# A nanobody against a barstar domain, side chain by side chain

The starting design is a 118-residue nanobody that lies across a helix and neighboring strands of a barstar (barnase inhibitor) domain-containing protein from Massilia. Every structure and binding outcome here is a computed prediction, with nothing measured in the lab.

Target: MSTAAWIYDASIVIRNARQPEAFNAIRTSFEGCDSFFAERARAERDFPAFLESIGFTSQRQEGALLIDGGDIDIITNWLIRLFDTLGPFVEAGGVLEIRDEEGEQMTFCYDGNQMDIEFSE

Starting nanobody: DVQLVESGGGLVQPGGSLRLSCVASGFLLRYYYIGWVRQAPGKGLEWVSEIIFRQSPKYADSVKGRFAISRDNAKNTLYLQMNRLKPEDTAVYYCARGEGWRPEIAYAGQGTQVTVSS

Predicted starting complex, target first:
């Protein structure tokens, strides 16, 4: 059974102009999946509403959306897929630190083009 | 449903090469810990190689430099290129998937027999 994870720290920035593309990429990535993410992506009107519906918190910044945390209970491999899909849209320097139920920590790191994962512990 | 189907095994002489394939269905290989394990006659399972997400592949010391693991995400297929095969490489080779990104094996295929013999 896949391990659930929670957010330890987050600083993910997406420019407002890129939000429709990011949301469409998520819909495409989860198309045909029997998952909560697929259902939420079809049901919600825009990207911020989608994020809120799956438990993430975000703040508006000038011209951008900052994902800065959340109260999530999401299976780790779904988080990896979600944030890998967002890779092209996240500003360079973005990070998301998560911890799974076993205490293993992962850091999603963004270079402006794609996401990579650093495993700690 | 999760399935892993191995193929490409066979009989080969020492020094020969084989390429194993593992076609996955029911999940995307890219987001899971995935690799190869093998079981020689009368022995337990031995880890051979693994790949996860974008990390560099890892190998057991006994195969490093001779085997190469790779993944084709578009075909959802894992490969193991085996070169300079030795009699010691004789085993049933299994494609194995972890539980998500973690290394604990949760699923494995039926296996494909590799026999290295004169």
């Amino acid at each position: 059974m896949s391990t659930a994870a929670w957010i330890y720290d987050a600083s993910i920035v997406i420019r407002n102009a890129r939000q429709p593309e990011a949301f469409n990429a998520i819909r495409t990535s989860f198309e045909g999946c029997d998952s909560f993410f697929a259902e939420r992506a079809r049901a919600e009107r825009d990207f911020p509403a989608f994020l809120e519906s799956i438990g993430f918190t975000s703040q508006r910044q000038e011209g951008a959306l900052l994902i800065d945390g959340g109260d999530i209970d999401i299976i780790t491999n779904w988080l990896i897929r979600l944030f890998d899909t967002l890779g092209p849209f996240v500003e360079a320097g973005g990070v998301l630190e998560i911890r799974d139920e076993e205490g293993e920590q992962m850091t999603f790191c963004y270079d402006g083009n794609q996401m990579d994962i650093e495993f700690s512990e | 449903d999760v399935q892993l189907v191995e193929s490409g095994g066979g009989l080969v002489q020492p020094g020969g090469s084989l390429r194993l394939s593992c076609v996955a269905s029911g999940f995307l290989l890219r987001y899971y810990y995935i690799g190869w394990v093998r079981q020689a006659p009368g022995k337990g399972l031995e880890w051979v190689s693994e790949i996860i997400f974008r990390q560099s592949p890892k190998y057991a010391d006994s195969v490093k430099g001779r085997f190469a693991i790779s993944r084709d995400n578009a075909k959802n297929t894992l490969y193991l290129q085996m070169n300079r095969l030795k009699p010691e490489d004789t085993a049933v080779y299994y494609c194995a998937r972890g539980e998500g990104w973690r290394p604990e094996i949760a699923y494995a295929g039926q296996g494909t027999q590799v026999t290295v013999s004169s």

Residues are numbered sequentially along each chain, without an antibody numbering scheme. In the binder's CDR1 loop, L28, R30, Y31 and Y32 face the target helix carrying N77, I80, R81 and D84. In CDR2, F53, R54 and Q55 reach the target's stretch from Q114 to F119. Binder W101 rests against a largely hydrophobic patch, and R102 pairs with acidic target residues.

Each variant is made from the best design so far, called the template, and compared with it.

## The loops around target D84

Is the binder weaker or stronger with Y to P at position 31, Y to S at position 32 and R to L at position 54? Much weaker, by prediction. In the template, Y31 and R54 both engage target D84, while Y32 hydrogen-bonds to target N77. The variant has no reliable placement, and the loss cannot be assigned to one mutation.

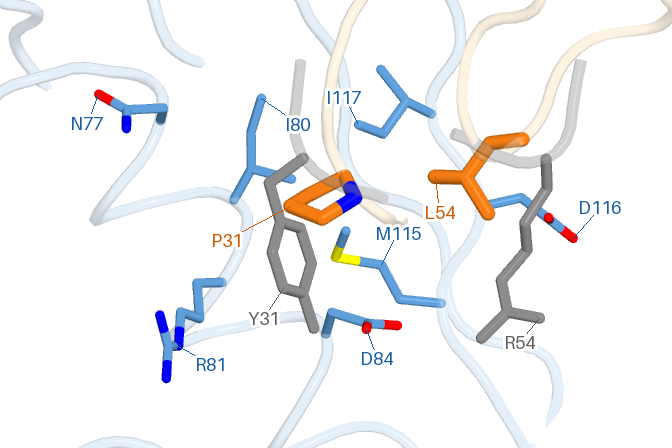
R to L at position 54 and Y to P at position 31 are overlaid on the template's pose, with old side chains gray, new ones orange and target residues, including R81 and D84, blue. Throughout, dashed lines are the polar contacts of just the one model drawn; a bond that most other predictions lack is treated as absent in the text.

Does R to Y at position 54 strengthen the binder's hold? No, predicted binding gets far weaker. Binder R54 forms salt bridges with target D84 and D116 and hydrogen-bonds to Q114 and the M115 backbone. Where tyrosine would sit is uncertain, but losing a positive charge between two acids probably hurts.

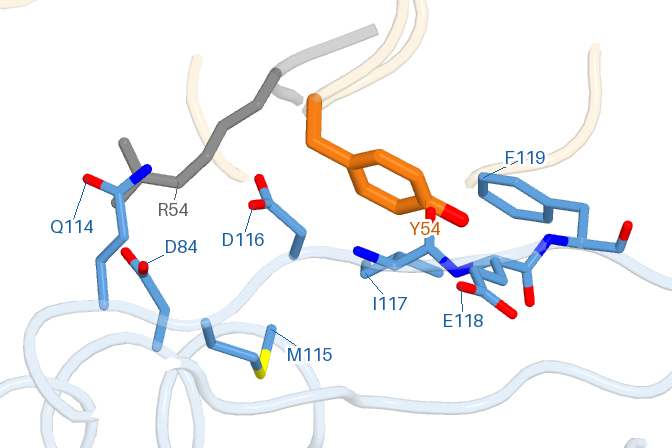
R to Y at position 54 is overlaid on the template's pose near target D84 and D116.

With L to D at position 28 and Y to K at position 31, does the variant retain, exceed or fall short of the template's binding? It is predicted to fall far short. Binder L28 leans on target R81, and Y31 covers target I80, R81 and D84. No dependable pose emerges, though lysine seems a poor substitute for that broad ring.

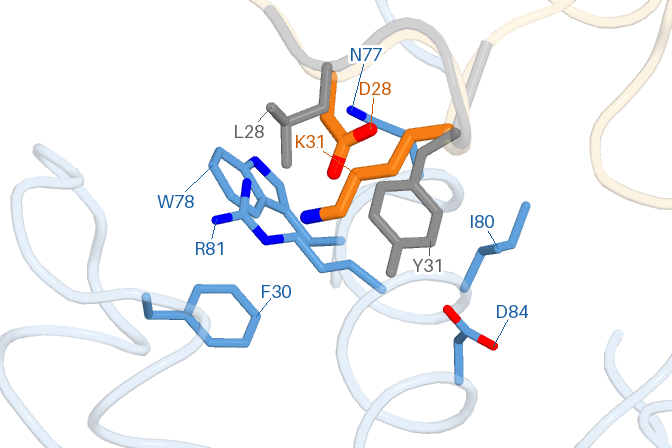
Y to K at position 31 and L to D at position 28 are overlaid on the template's pose beside target I80, R81 and D84.

Does F to K at position 53 leave binding unchanged? No, computed binding drops steeply. Binder F53 nestles between helix and strand, against target I80, D84, M115 and I117. The new arrangement is unresolved, but burying a charge among mostly oily neighbors is likely costly.

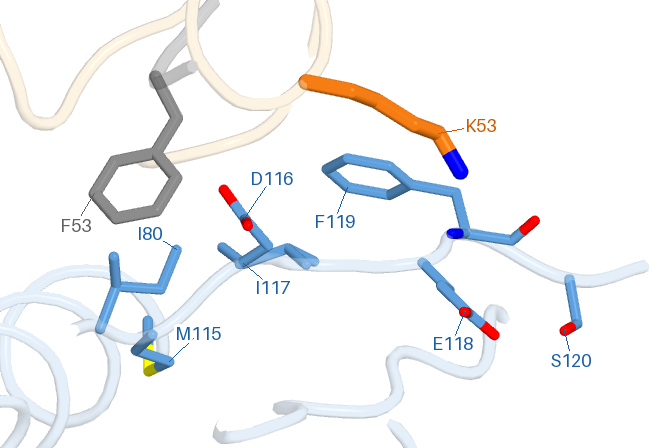
F to K at position 53 is overlaid on the template's pose near target I80, M115 and I117.

Weaker or stronger with L to I at position 28 and R to M at position 54? The prediction is far weaker, with no trustworthy pose. Isoleucine keeps position 28 hydrophobic, while methionine offers length without arginine's charge. Lost salt bridges are the likelier cause, though the pair does not isolate them.

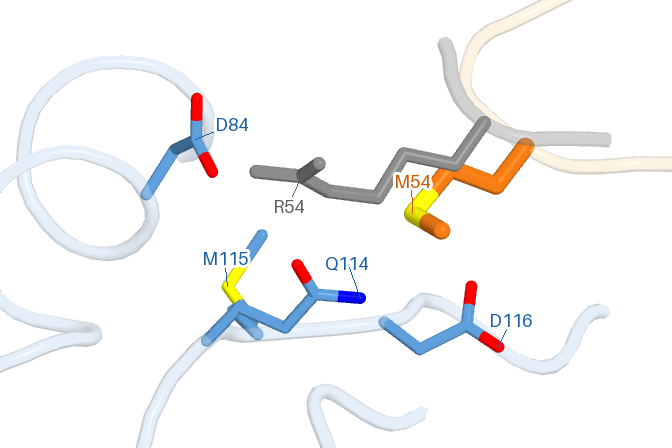
R to M at position 54 is shown with target D84, Q114, M115 and D116.

Do R to N at position 30, F to Y at position 53 and R to N at position 102 tighten the hold? No, modelled binding weakens. The asparagines cannot keep R30's salt bridge to target D84 or R102's to target D100 and E102, and tyrosine adds a hydroxyl at a mostly nonpolar site. With the placement uncertain, any of these could matter.

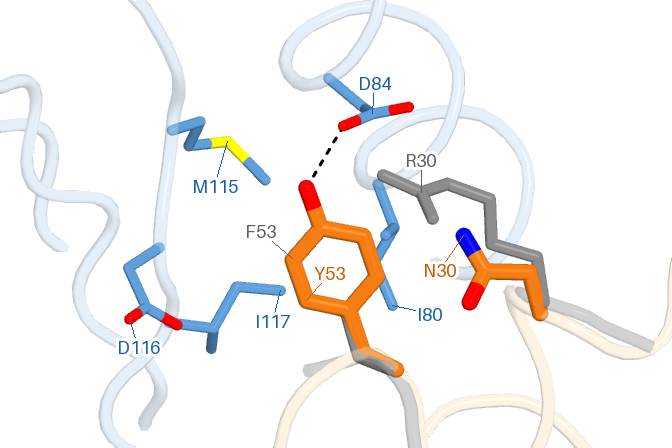
F to Y at position 53 and R to N at position 30 appear with target I80, D84 and I117.

Do L to P at position 28 and Q to G at position 55 leave the variant level with, above or below the template? Below it in predicted binding. Binder Q55 hydrogen-bonds to the backbone of target I117 and touches F119. Glycine removes that side chain and proline may constrain CDR1, but there is no firm pose to settle the cause.

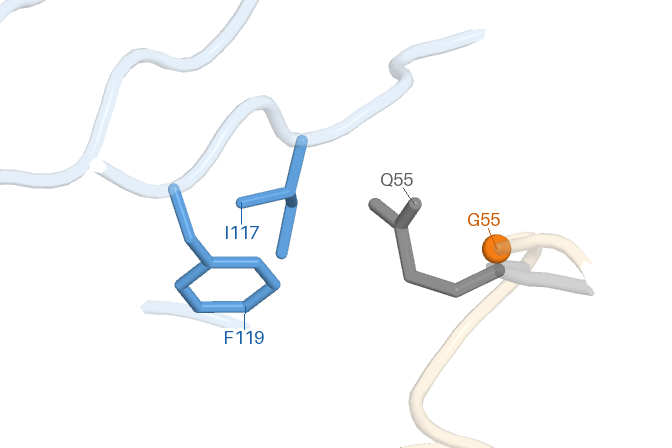
Q to G at position 55 is shown beside target I117 and F119.

## The hydrophobic patch and target R81

Is binding unchanged by I to F at position 52 and G to M at position 100? No, predicted binding goes up, and this becomes the template. Binder I52 only grazes target F119, whereas F52 meets I80, M106, I117 and F119. Likewise, G100 hardly reaches target N77, whereas M100 lies against I75, T76, N77, I80 and M106 and makes a backbone hydrogen bond to N77. Binder W101 shifts its contacts too. Filling unused space plausibly helps, though neither mutation is tested alone.

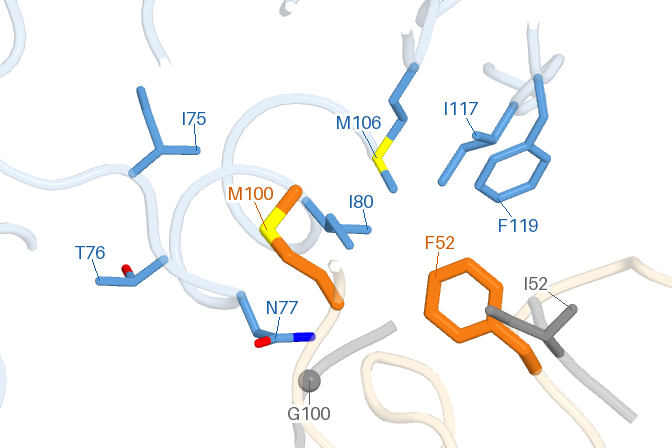
G to M at position 100 and I to F at position 52 appear with target N77, I80, M106 and F119.

Weaker or stronger with L to D at position 28 alone? Stronger in the prediction, so it is carried forward. Leucine simply rests on target R81, while aspartate forms a salt bridge with it. That apparently outweighs a cost at binder R30, which loses its bridge to target D84 and sits near the like charge of R81. The earlier loss involving D28 now points toward its companion, K31, although the template has since changed.

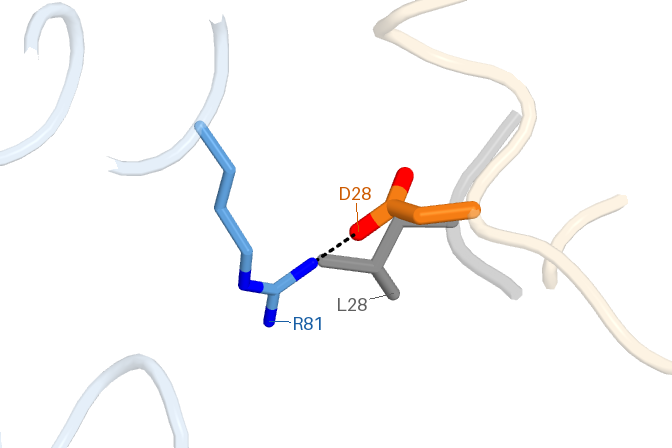
L to D at position 28 is shown with target R81.

Do S to T at position 56, M to N at position 100 and W to V at position 101 strengthen the hold? Yes, computed binding improves, and all three join the template. Just before this change, binder W101 touches target I75, I80, M106 and F119. V101 keeps the first three and trades F119 for T76 and N77, so a compact side chain may fit better beside this target loop. Binder N100 preserves the backbone hydrogen bond to N77, and position 56 makes no lasting contact either way. The credit belongs to the set.

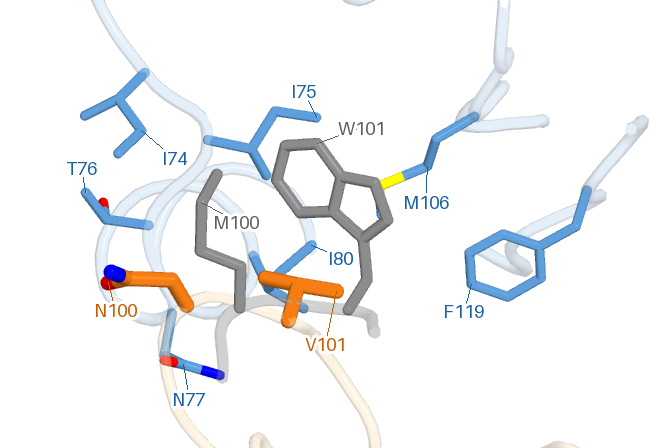
W to V at position 101 and M to N at position 100 appear with target I75, T76, N77 and I80.

## Between the helix and the strand

With F to L at position 53, does binding match, exceed or fall short of the template's? It is expected to fall far short. Of phenylalanine's partners, target I80, D84, M115 and I117, leucine keeps only I117. Being hydrophobic seems insufficient without the ring's reach from strand to helix.

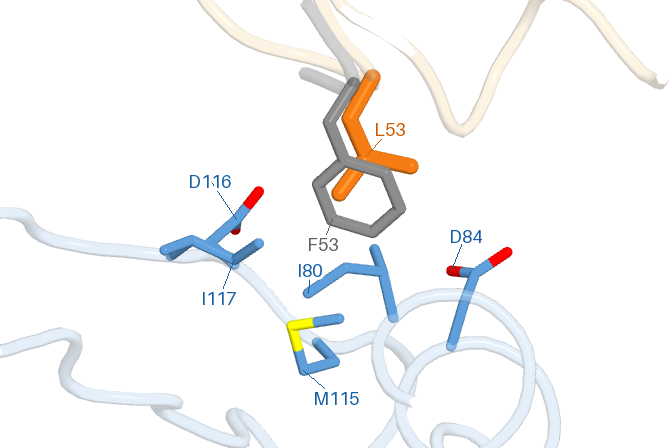
F to L at position 53 is shown among target I80, D84, M115 and I117.

Do Y to L at position 32 and R to N at position 54 leave binding as it is? No, predicted binding goes down. L32 still touches target N77, but the backbone hydrogen bonds from binder Y31 and N100 to that residue disappear. The short, neutral N54 also gives up the salt bridge to target D84 and only brushes M115 and D116.

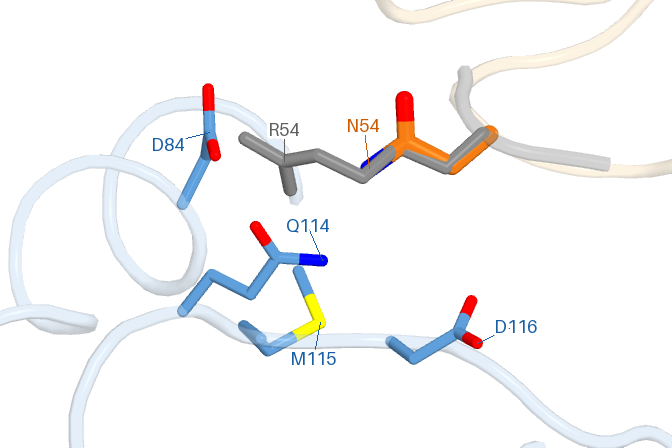
R to N at position 54 appears with target D84, Q114, M115 and D116.

Weaker or stronger with D to P at position 28, F to V at position 52 and V to W at position 101? Much weaker, as modelled. These mutations remove the charge facing target R81, shrink the side chain covering target I117 and F119, and restore bulk beside target T76. No convincing pose shows which matters most.

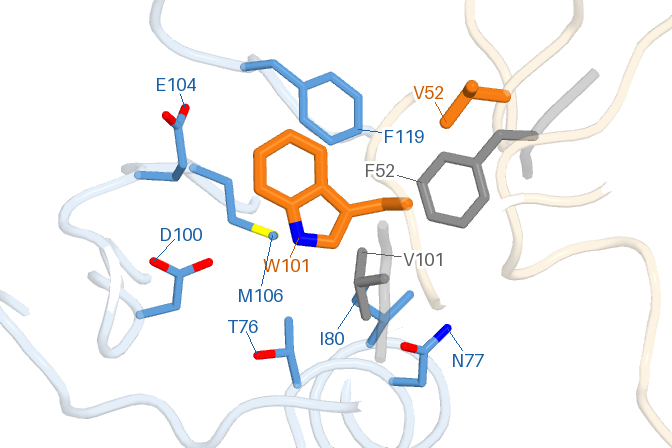
V to W at position 101 and F to V at position 52 appear with target T76, I80, M106 and F119.

Do Y to W at position 31, Y to R at position 33 and F to L at position 53 improve the grip? No, predicted binding is far weaker. W31 keeps tyrosine's contacts with the target helix, and position 33 only skims target F119 before and after. L53 again retains just target I117, making it the main suspect given its result alone.

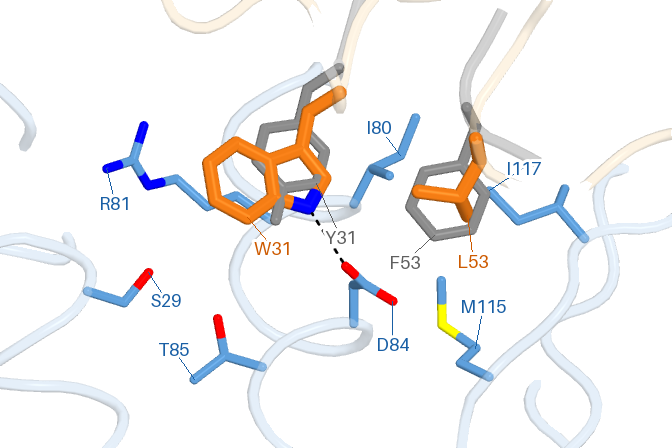
Y to W at position 31 and F to L at position 53 appear with target I80, R81, D84 and I117.

## Around target N77

Does Y to I at position 32 retain, exceed or fall short of the template's binding? It falls short in the prediction. Tyrosine lies against target N77, which isoleucine scarcely reaches. As in the L32 variant, binder Y31 and N100 lose their backbone hydrogen bonds to N77, and V101 loses touch with it. The ring may help hold its neighbors in place.

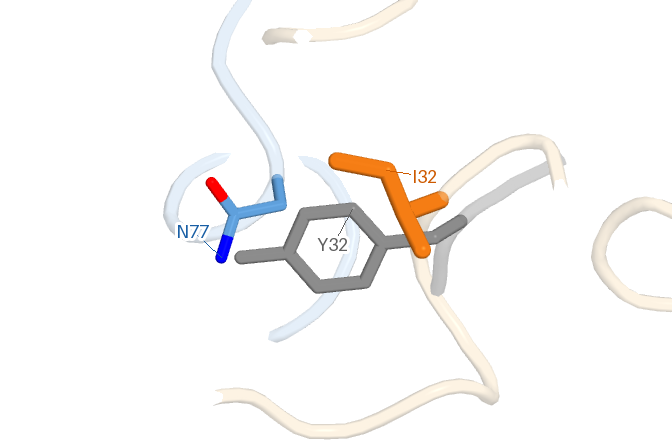
Y to I at position 32 is shown beside target N77.

Is binding unchanged with R to I at position 54 and V to N at position 101? No, computed binding falls sharply. I54 rests on target D116 without arginine's bonds to D84 and M115. The polar N101 keeps target I75 and I80 but loses T76, N77 and M106. Both changes plausibly contribute.

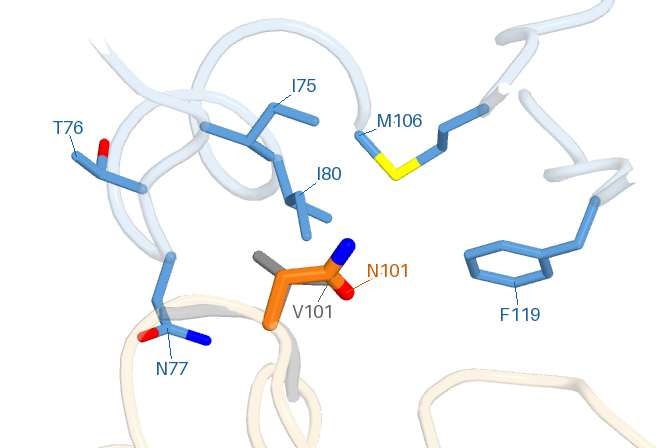
V to N at position 101 appears with target I75, T76, N77, I80 and M106.

## The whole interface

The best design carries L to D at position 28, I to F at position 52, S to T at position 56, G to N at position 100 and W to V at position 101. It is predicted to bind far better than the start, with a confidently modelled interface.

Final nanobody: DVQLVESGGGLVQPGGSLRLSCVASGFDLRYYYIGWVRQAPGKGLEWVSEIFFRQTPKYADSVKGRFAISRDNAKNTLYLQMNRLKPEDTAVYYCARGENVRPEIAYAGQGTQVTVSS

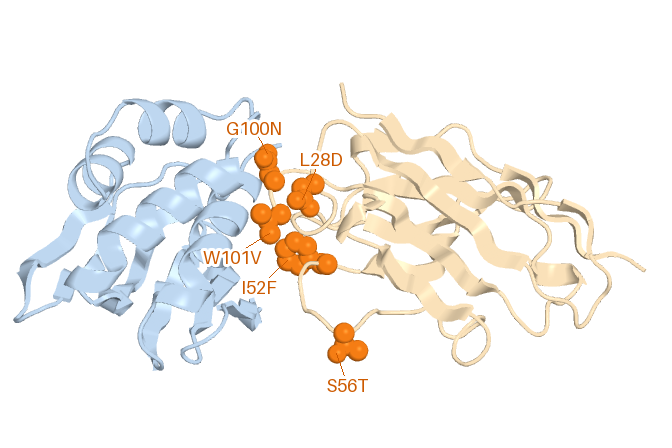
The final complex shows the target in pale blue and the binder in pale orange, with side chains that differ from the start as orange spheres.

The predictions favor a core of binder F53, spanning target I80 and I117, and R54, pairing with target D84. Along the helix, they favor an aromatic side chain at binder position 31, tyrosine at 32 beside target N77, and an acid at 28 facing target R81. On the evidence of combined mutations, they also favor phenylalanine at 52, a compact hydrophobic residue at 101 and a backbone hydrogen bond from position 100 to target N77.

They argue against shrinking or charging position 53, neutralizing position 54 and replacing the ring at 32 with a branched aliphatic side chain. Overall, this target appears to want a closely fitted hydrophobic center, with complementary charges and hydrogen bonds around its rim.